The target was a four helix bundle protein from Luteitalea, and the binder was a nanobody.

Target sequence: MSTQPRDLTERSLQFSRDLLLFIEREQERRVFPPRLLDQLMRAGTSIGAQNAEADSAISRKHLLSLRARALQEATETQYWLKVLASADRSDSAESIQKLTGQASELVAILTTCVKRLRGQ

Starting nanobody: QVQLQESGGGLVQAGGSLRLSCAASGSVSFIESAGWYRQAPGKQRELVAHSESPSLIDYADSVKGRFTISRDNAKNTVYLQMNSLKPEDTAVYYCNAFVILRSGSGRDYWGQGTQVTVSS

The predicted pose of the binder on its target:
């Protein structure tokens, strides 16, 4: 039984863990090109890396920059998951849909955070 | 459907301490940023402490070294530890938070306020 994430960093860490489990499984199955899975992994895990760095931001401008980078990575992750979904002819559809939902939630949250930080 | 509820106010003698609490309840995913404001009779409301992130905290000059803002993310609660209280600290204290809802949207909320009275 998992605990509810307590902040944005913890939430994006949970996404990274789910993504890594998915990628390990798909690498064993050989359904998708390895380079595509590598791109998804880099983008998806970078969301949390940027949010973790934001926990130590020293200014509002720096915090905004980091949240904006996290948003860019989440948007890229959505794209790679759409690519997988469009090419998928395996039993991976449910896992891809779950990850896509999580990535879309992160995009929504990060969009909200960026808009707030930009609002004077 | 989020409410912020302050508690911990009251009457205290000069030099004493109080700890204010602000609990967010309802459809809360997490608190993104939070702060404490106060309003004394006949005065404009002023910022006391603001936590934009765990590492980015601002205090009013009049409370630096005496007051500490902190959070407990597990309880969705924000605190203000007030030490070395002075009669000039007498005011209604208000909690403000930018809350990320379970839907992923975010909104600013204000509490109803709690009275702090410091007698000489």
């Amino acid at each position: 039984m998992s605990t509810q994430p307590r902040d944005l960093t913890e939430r994006s860490l949970q996404f990274s863990r789910d993504l890594l489990l998915f990628i390990e499984r798909e690498q064993e199955r050989r359904v998708f090109p390895p380079r595509l899975l590598d791109q998804l992994m880099r983008a998806g895990t970078s969301i949390g890396a940027q949010n973790a760095e934001a926990d130590s931001a020293i200014s509002r401008k720096h915090l905004l920059s980091l949240r904006a980078r996290a948003l860019q990575e989440a948007t890229e992750t959505q794209y790679w998951l759409k690519v997988l979904a469009s090419a998928d002819r395996s039993d991976s559809a449910e896992s891809i849909q779950k990850l896509t939902g999580q990535a879309s939630e992160l995009v929504a949250i990060l969009t909200t955070c960026v808009k707030r930080l930009r609002g004077q | 459907q989020v409410q912020l509820q302050e508690s911990g106010g009251g009457l205290v003698q000069a030099g004493g301490s109080l700890r204010l609490s602000c609990a967010a309840s309802g459809s809360v995913s997490f608190i993104e940023s939070a702060g404490w404001y106060r309003q004394a009779p006949g005065k404009q409301r002023e910022l006391v402490a603001h936590s934009e992130s765990p590492s980015l905290i601002d205090y009013a000059d009049s409370v630096k070294g005496r007051f500490t803002i902190s959070r407990d993310n597990a309880k969705n609660t924000v605190y203000l530890q007030m030490n070395s209280l002075k009669p000039e600290d007498t005011a209604v204290y208000y909690c403000n938070a930018f809350v990320i809802l379970r839907s992923g949207s975010g909104r600013d909320y204000w509490g109803q306020g709690t009275q702090v009275t410091v007698s000489s």

The site spanned three stretches of the target: Pro5 to Arg11, the loop and helix residues from Ala54 to Leu63, and a helical face from Glu105 to Leu117. Numbering is sequential along each chain, with no antibody scheme applied. All structures and outcomes were computed rather than measured, so every effect on binding is a prediction. Each mutant was built on and compared with the template, the best design up to that point.

## Mutant 1

In our computational screen, Leu56Ile + Gly106Arg was predicted to weaken binding greatly. Binder Leu56 in CDR2 had rested against target Ser59 and Arg60, while Gly106 in CDR3 had grazed target Thr112. The mutant could not be placed reliably on the target, leaving no contacts to explain the loss.

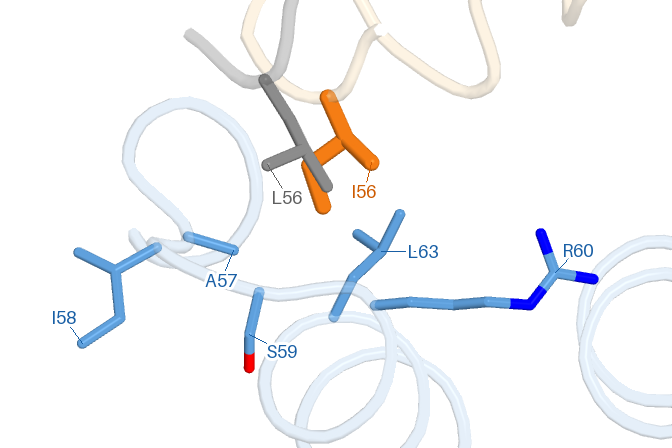
Leu56Ile, with the old side chain in gray, the new one in orange, and target residues including Ser59, Arg60 and Leu63 in blue. The close-ups each come from a single predicted structure, whose polar contacts are dashed; the discussion ignores those that don't recur across predictions.

## Mutant 2

The Glu52Asn variant was about level with the template in predicted binding. Binder Glu52 had formed salt bridges with target Arg60 and Arg116, whereas the shorter, neutral asparagine only brushed target Arg60, Leu63 and Leu117. The bridges apparently added little net benefit, perhaps because pairing charges also strips water from them.

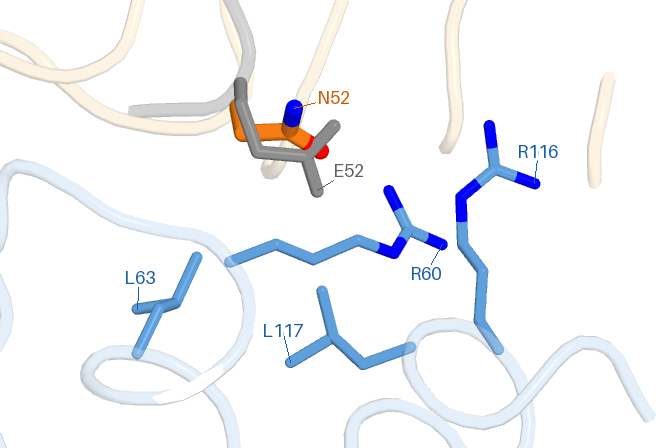
Glu52Asn beside target Arg60, Leu63, Arg116 and Leu117.

## Mutant 3

Once Ser33His + Glu52Asn was introduced, the modeled interaction weakened. Binder His33 pressed against target Arg116, which serine had scarcely reached, and Asn52 replaced the salt bridges with a hydrogen bond to target Arg60. Since Glu52Asn alone had been neutral, the bulkier histidine was the likely cause, by itself or in combination.

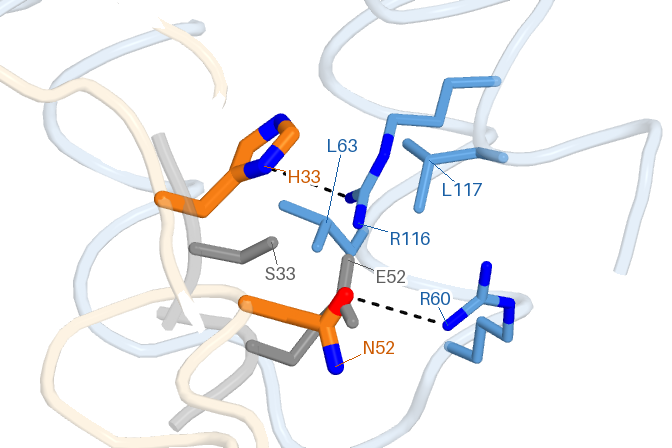
Ser33His + Glu52Asn with target Arg60, Leu63, Arg116 and Leu117.

## Mutant 4

Ser53Asp + Ile100Val was predicted to weaken binding. Binder Ser53 had lightly touched target Ala54, Asp55 and Leu63. Aspartate gained a salt bridge to target Arg67 but brought its negative charge close to target Asp55. Binder Val100 kept isoleucine's contact with target Ile109. Either repulsion or the smaller hydrophobic side chain could have been responsible.

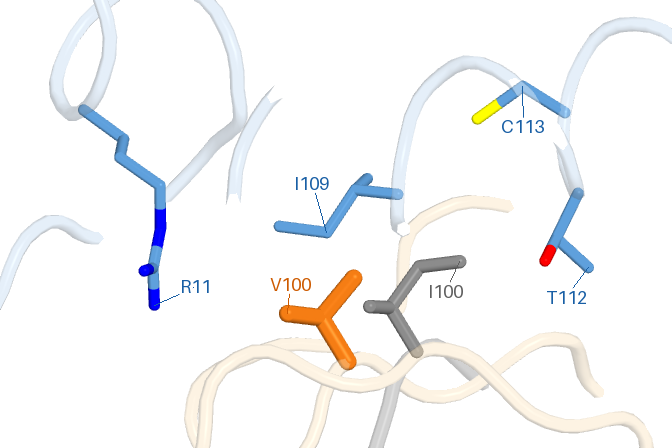
Ile100Val near target Arg11, Ile109, Thr112 and Cys113.

## Mutant 5

The Leu56Arg variant was a weaker predicted binder than the template. Leucine had lain against target Ser59 and Arg60, and arginine retained only the Ser59 contact. A leucine can cover the aliphatic part of an arginine side chain, whereas another positive charge probably made a poor neighbor for target Arg60.

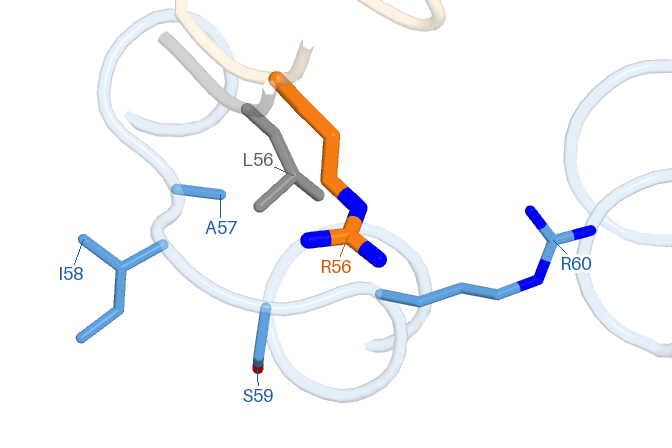
Leu56Arg beside target Ala57, Ile58, Ser59 and Arg60.

## Mutant 6

With Ser33Gly in place, the modeled interaction persisted essentially unaltered. Both serine and glycine made only glancing contact with target Arg116, suggesting that the hydroxyl contributed little here. The starting nanobody remained the template.

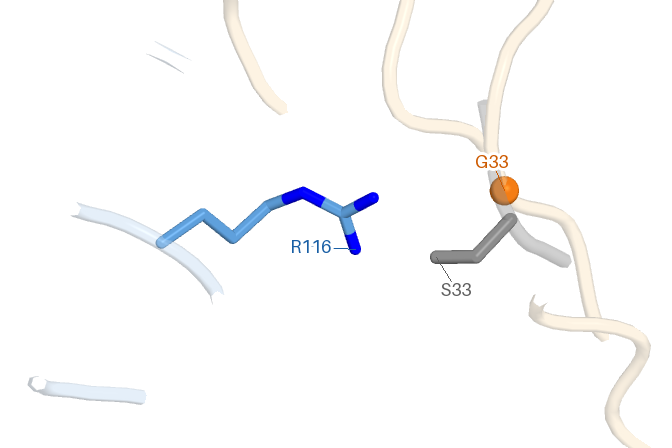
Ser33Gly next to target Arg116.

## Mutant 7

In our screen, Phe30Val + Ser55Phe was predicted to strengthen binding, and it became the template. Binder Phe30 in CDR1 had lain across target Arg6, Asp7 and Leu8, while the smaller valine met the hydrophobic target pair Leu8 and Ile109. At binder position 55, serine's hydrogen bonds to the backbone of target Asp55 and Ala57 gave way to phenylalanine resting on target Ser56.

Elsewhere, binder Glu32 gained contact with target Arg116, binder Asn73 met target Asp7, and binder Ser53 hydrogen bonded to the backbone of target Ala57. This suggested a better overall seating, though neither mutation could be credited alone.

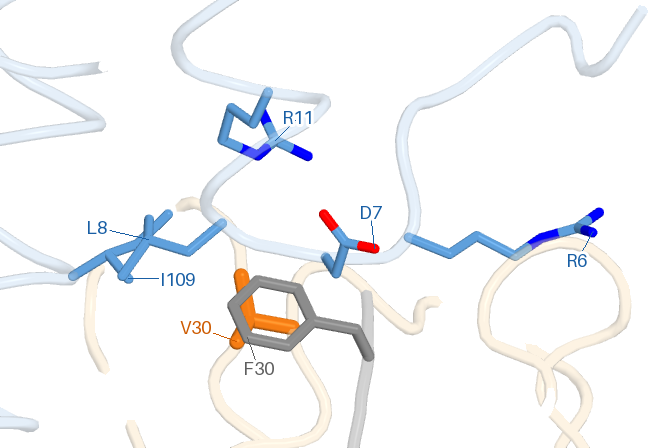
Phe30Val among target Arg6, Asp7, Leu8, Arg11 and Ile109.

## Mutant 8

The Glu52Leu variant was computed to bind more weakly than the new template. Leucine touched target Arg60 and Leu117 but lost glutamate's salt bridges. The nanobody shifted, and its Val30 left target Leu8 and Ile109 for Asp7. Given the earlier tolerance of asparagine, this position seemed to need polarity more than charge.

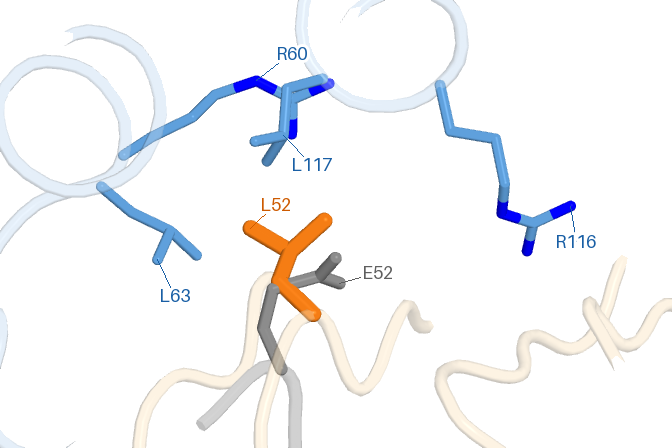
Glu52Leu beside target Arg60, Leu63, Arg116 and Leu117.

## Mutant 9

Once Leu56Tyr + Gly104Ile was introduced, the predicted interaction weakened sharply. In the template, Leu56 had contacted target Ser59 and Arg60, and the Gly104 backbone had hydrogen bonded to target Thr112. No dependable bound arrangement emerged for the mutant, so crowding by either larger side chain remained a conjecture.

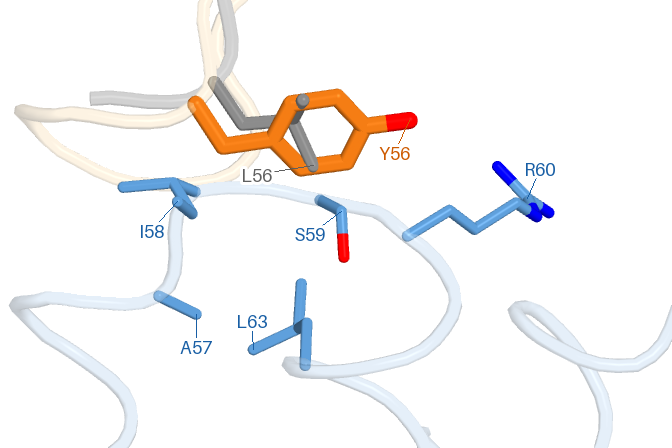
Leu56Tyr near target Ser59, Arg60 and Leu63.

## Mutant 10

Ser53Ile + Phe55Ser was predicted to reduce binding. Binder Ile53 leaned on target Asp55 and Leu63 but lacked the hydroxyl that had bonded to the backbone of target Ala57. Binder Ser55 exchanged the ring's contact with target Ser56 for a hydrogen bond to the target Asp55 backbone. Packing between binder Leu56 and target Arg60 also disappeared, hinting at a poorer fit of CDR2.

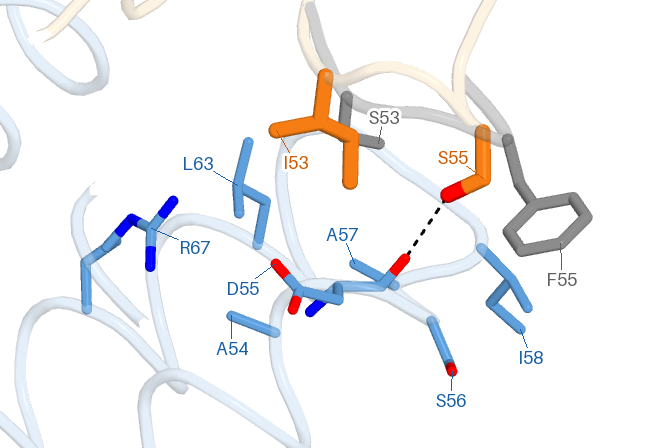
Ser53Ile + Phe55Ser with target Asp55, Ser56, Ala57 and Leu63.

## Mutant 11

The Ile31Val + Phe98Gly variant was a far weaker predicted binder than the template. Binder Val31 turned a faint contact with target Arg6 into a hydrogen bond between backbones. Binder Phe98 had covered target Thr112 and Arg116, but glycine hardly reached that arginine, which also lost its bonds to binder Ser33 and Glu52 while pairing with binder Asp108. Removal of the ring was the likelier cause, although it was not tested alone.

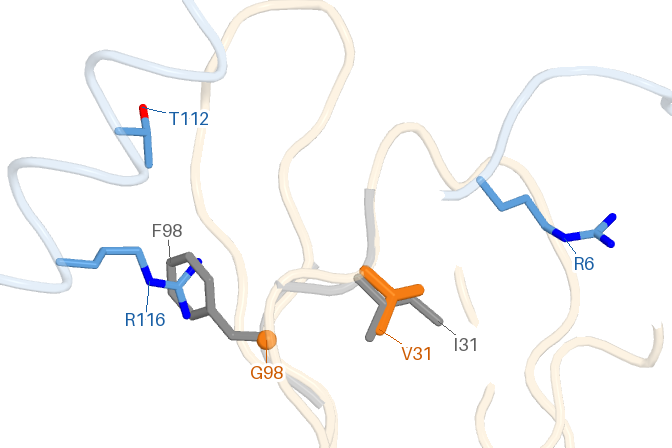
Ile31Val + Phe98Gly with target Arg6, Thr112 and Arg116.

## Mutant 12

After Ser29Thr + Glu32Pro was introduced, the modeled interaction stayed much the same, and the template was kept. Binder position 29 traded a hydrogen bond to target Arg11 for contact with target Ile109, which binder Val30 gave up. Binder Pro32 still touched target Cys113 but lost glutamate's packing and salt bridge with target Arg116. That bridge was either dispensable or compensated.

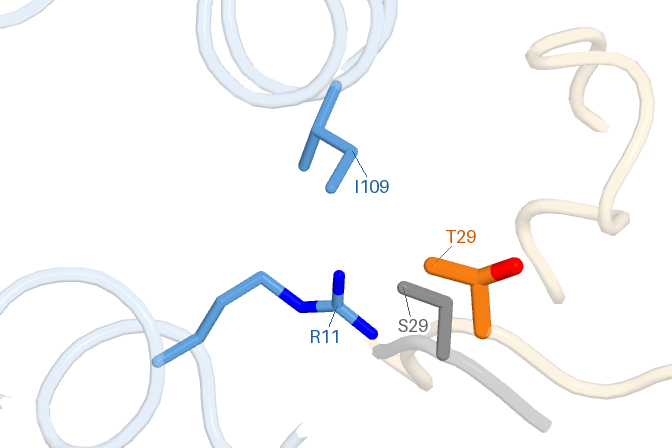
Ser29Thr near target Arg11 and Ile109.

## Mutant 13

In our screen, Ile100Gln + Arg102Gly was predicted to weaken binding severely. Binder Ile100 had sat against target Ile109 and Thr112, and binder Arg102 had formed a salt bridge with target Glu105 while lying near target Arg11. The mutant had no reliable placement. A polar amide facing target Ile109 was a plausible liability, but its effect could not be separated from the loss of arginine.

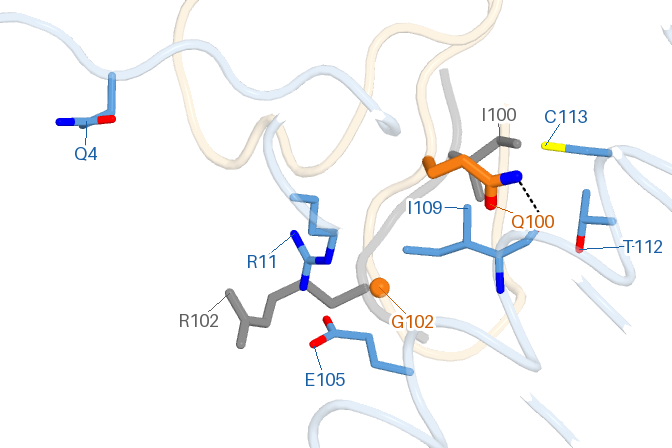
Ile100Gln + Arg102Gly with target Arg11, Glu105, Ile109 and Thr112.

## Mutant 14

The Leu101Phe variant was a stronger predicted binder than the template and replaced it. Both side chains only skimmed target Ile109, so direct contacts did not explain the gain. Binder Gly26 and Val28 newly engaged target Arg6, while binder Ser33 and Glu52 lost their bonds to target Arg116. The effect may have been indirect, through the shape of CDR3.

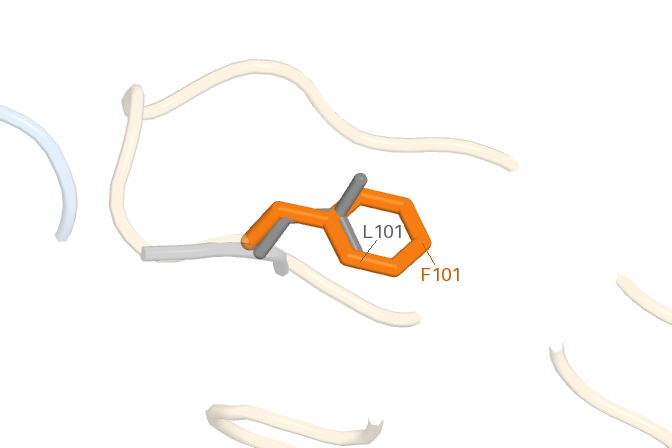
Leu101Phe, with no target residue close enough to be drawn.

## Mutant 15

Once Ser29Gly + Arg102Thr was introduced, the modeled interaction strengthened, and both mutations were carried forward. Binder position 29 touched the target only lightly before and after. Binder Thr102 kept contact with target Glu105 without placing a positive charge beside target Arg11. Binder Ile31 gained packing and a backbone hydrogen bond with target Arg6, and binder Ile100 reached target Cys113. Reduced repulsion, a more flexible CDR1 or both might have helped.

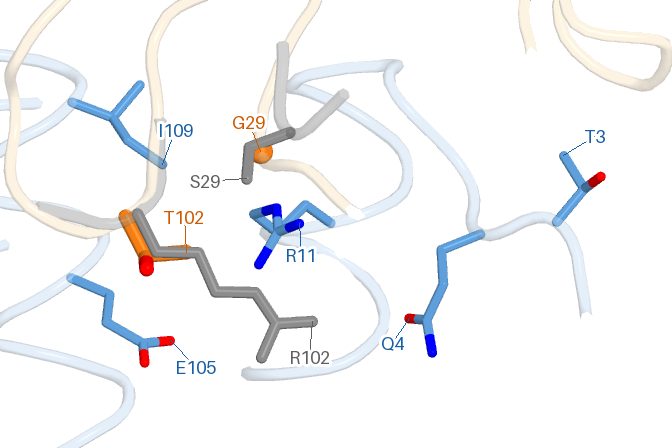
Ser29Gly + Arg102Thr with target Arg11, Glu105 and Ile109.

## Mutant 16

Ile100Leu was predicted to weaken binding greatly. Isoleucine had spanned target Ile109, Thr112 and Cys113, whereas leucine held only Ile109, and binder Glu32 lost its packing against target Arg116. As the two side chains are equal in size and similarly hydrophobic, the position of the branch probably determined the fit to this helix.

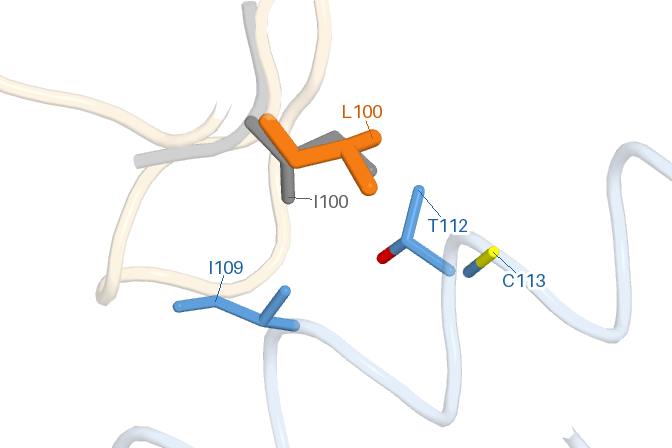
Ile100Leu beside target Ile109, Thr112 and Cys113.

## Mutant 17

The Leu56Phe + Phe98Ser variant was computed to bind far more weakly than the template. Binder Leu56 had contacted target Ser59, Arg60 and Leu63, of which phenylalanine kept only Arg60. Binder Ser98 scarcely reached target Arg116, where the ring had rested, and binder Glu52 lost its salt bridge to target Arg60. Poorer contact around both arginines may have contributed.

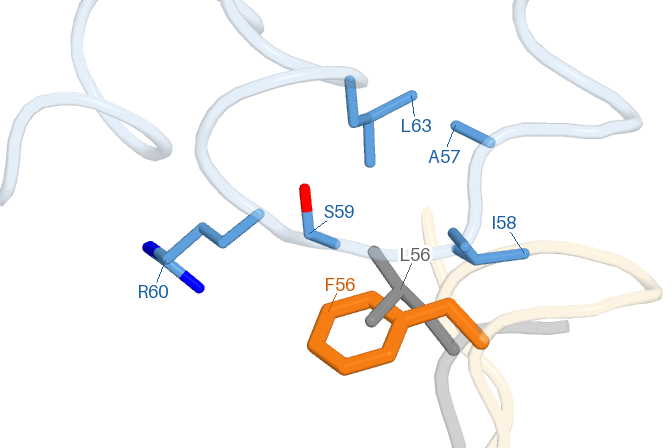
Leu56Phe near target Ser59, Arg60 and Leu63.

## Mutant 18

With Gly29Ile + Leu56Phe introduced, the predicted interaction became much weaker. Binder Ile29 stayed marginal, as glycine had been, near target Pro5 and Arg6. Binder Phe56 kept target Ser59 and Arg60 but exchanged Leu63 for Ile58, and binder Glu32 switched its salt bridge from target Arg116 to Arg67. Loss of the target Leu63 contact, shared with the previous mutant, was one possible cause.

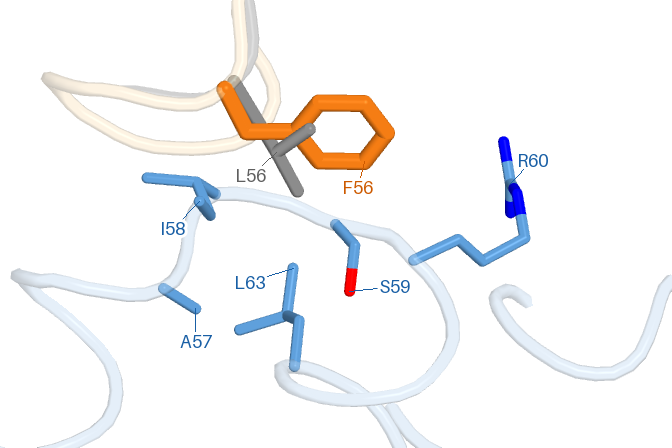
Leu56Phe with target Ile58, Ser59, Arg60 and Leu63.

## The final design

The best design was mutant 15, which carried Ser29Gly + Phe30Val + Ser55Phe + Leu101Phe + Arg102Thr. It was predicted to bind far better than the starting nanobody, with a confidently modeled interface.

Final sequence: QVQLQESGGGLVQAGGSLRLSCAASGSVGVIESAGWYRQAPGKQRELVAHSESPFLIDYADSVKGRFTISRDNAKNTVYLQMNSLKPEDTAVYYCNAFVIFTSGSGRDYWGQGTQVTVSS

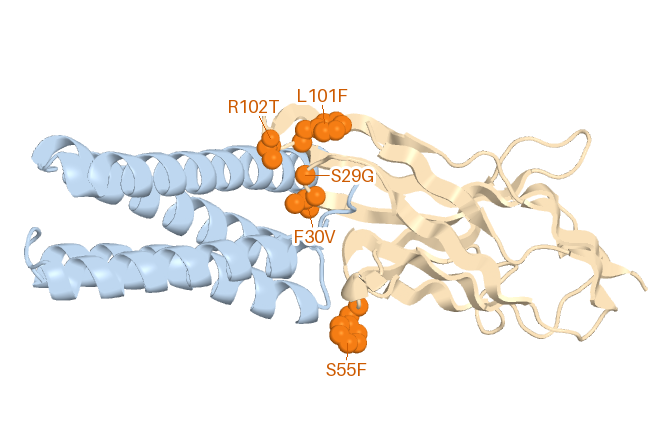
The final complex, with the target in pale blue, the binder in pale orange and the side chains that differ from the start as orange spheres.

## What the predictions favored

Closely fitted hydrophobic side chains appeared to carry the interface. The clearest preferences were for isoleucine at binder position 100, against target Ile109, Thr112 and Cys113, and leucine at 56, against target Ser59, Arg60 and Leu63. Paired mutations also supported keeping binder Phe98 against target Arg116.

Around this core, the predictions favored a compact binder Val30 near target Leu8 and Ile109 together with an aromatic Phe55, and a flexible Gly29 together with a neutral Thr102. Binder Phe101 helped with little direct contact. Binder position 52 suited a polar residue near target Arg60, though individual salt bridges seemed expendable. Backbone hydrogen bonds tied binder Gly26 and Ile31 to target Arg6, and binder Gly104 to target Thr112.

The predictions argued against leucine at binder positions 52 or 100 and arginine at 56. Less certainly, because these were tried only in pairs, they also disfavored aromatic rings at 56, small residues at 98, histidine at 33, and replacement of binder Ser53 or Gly104.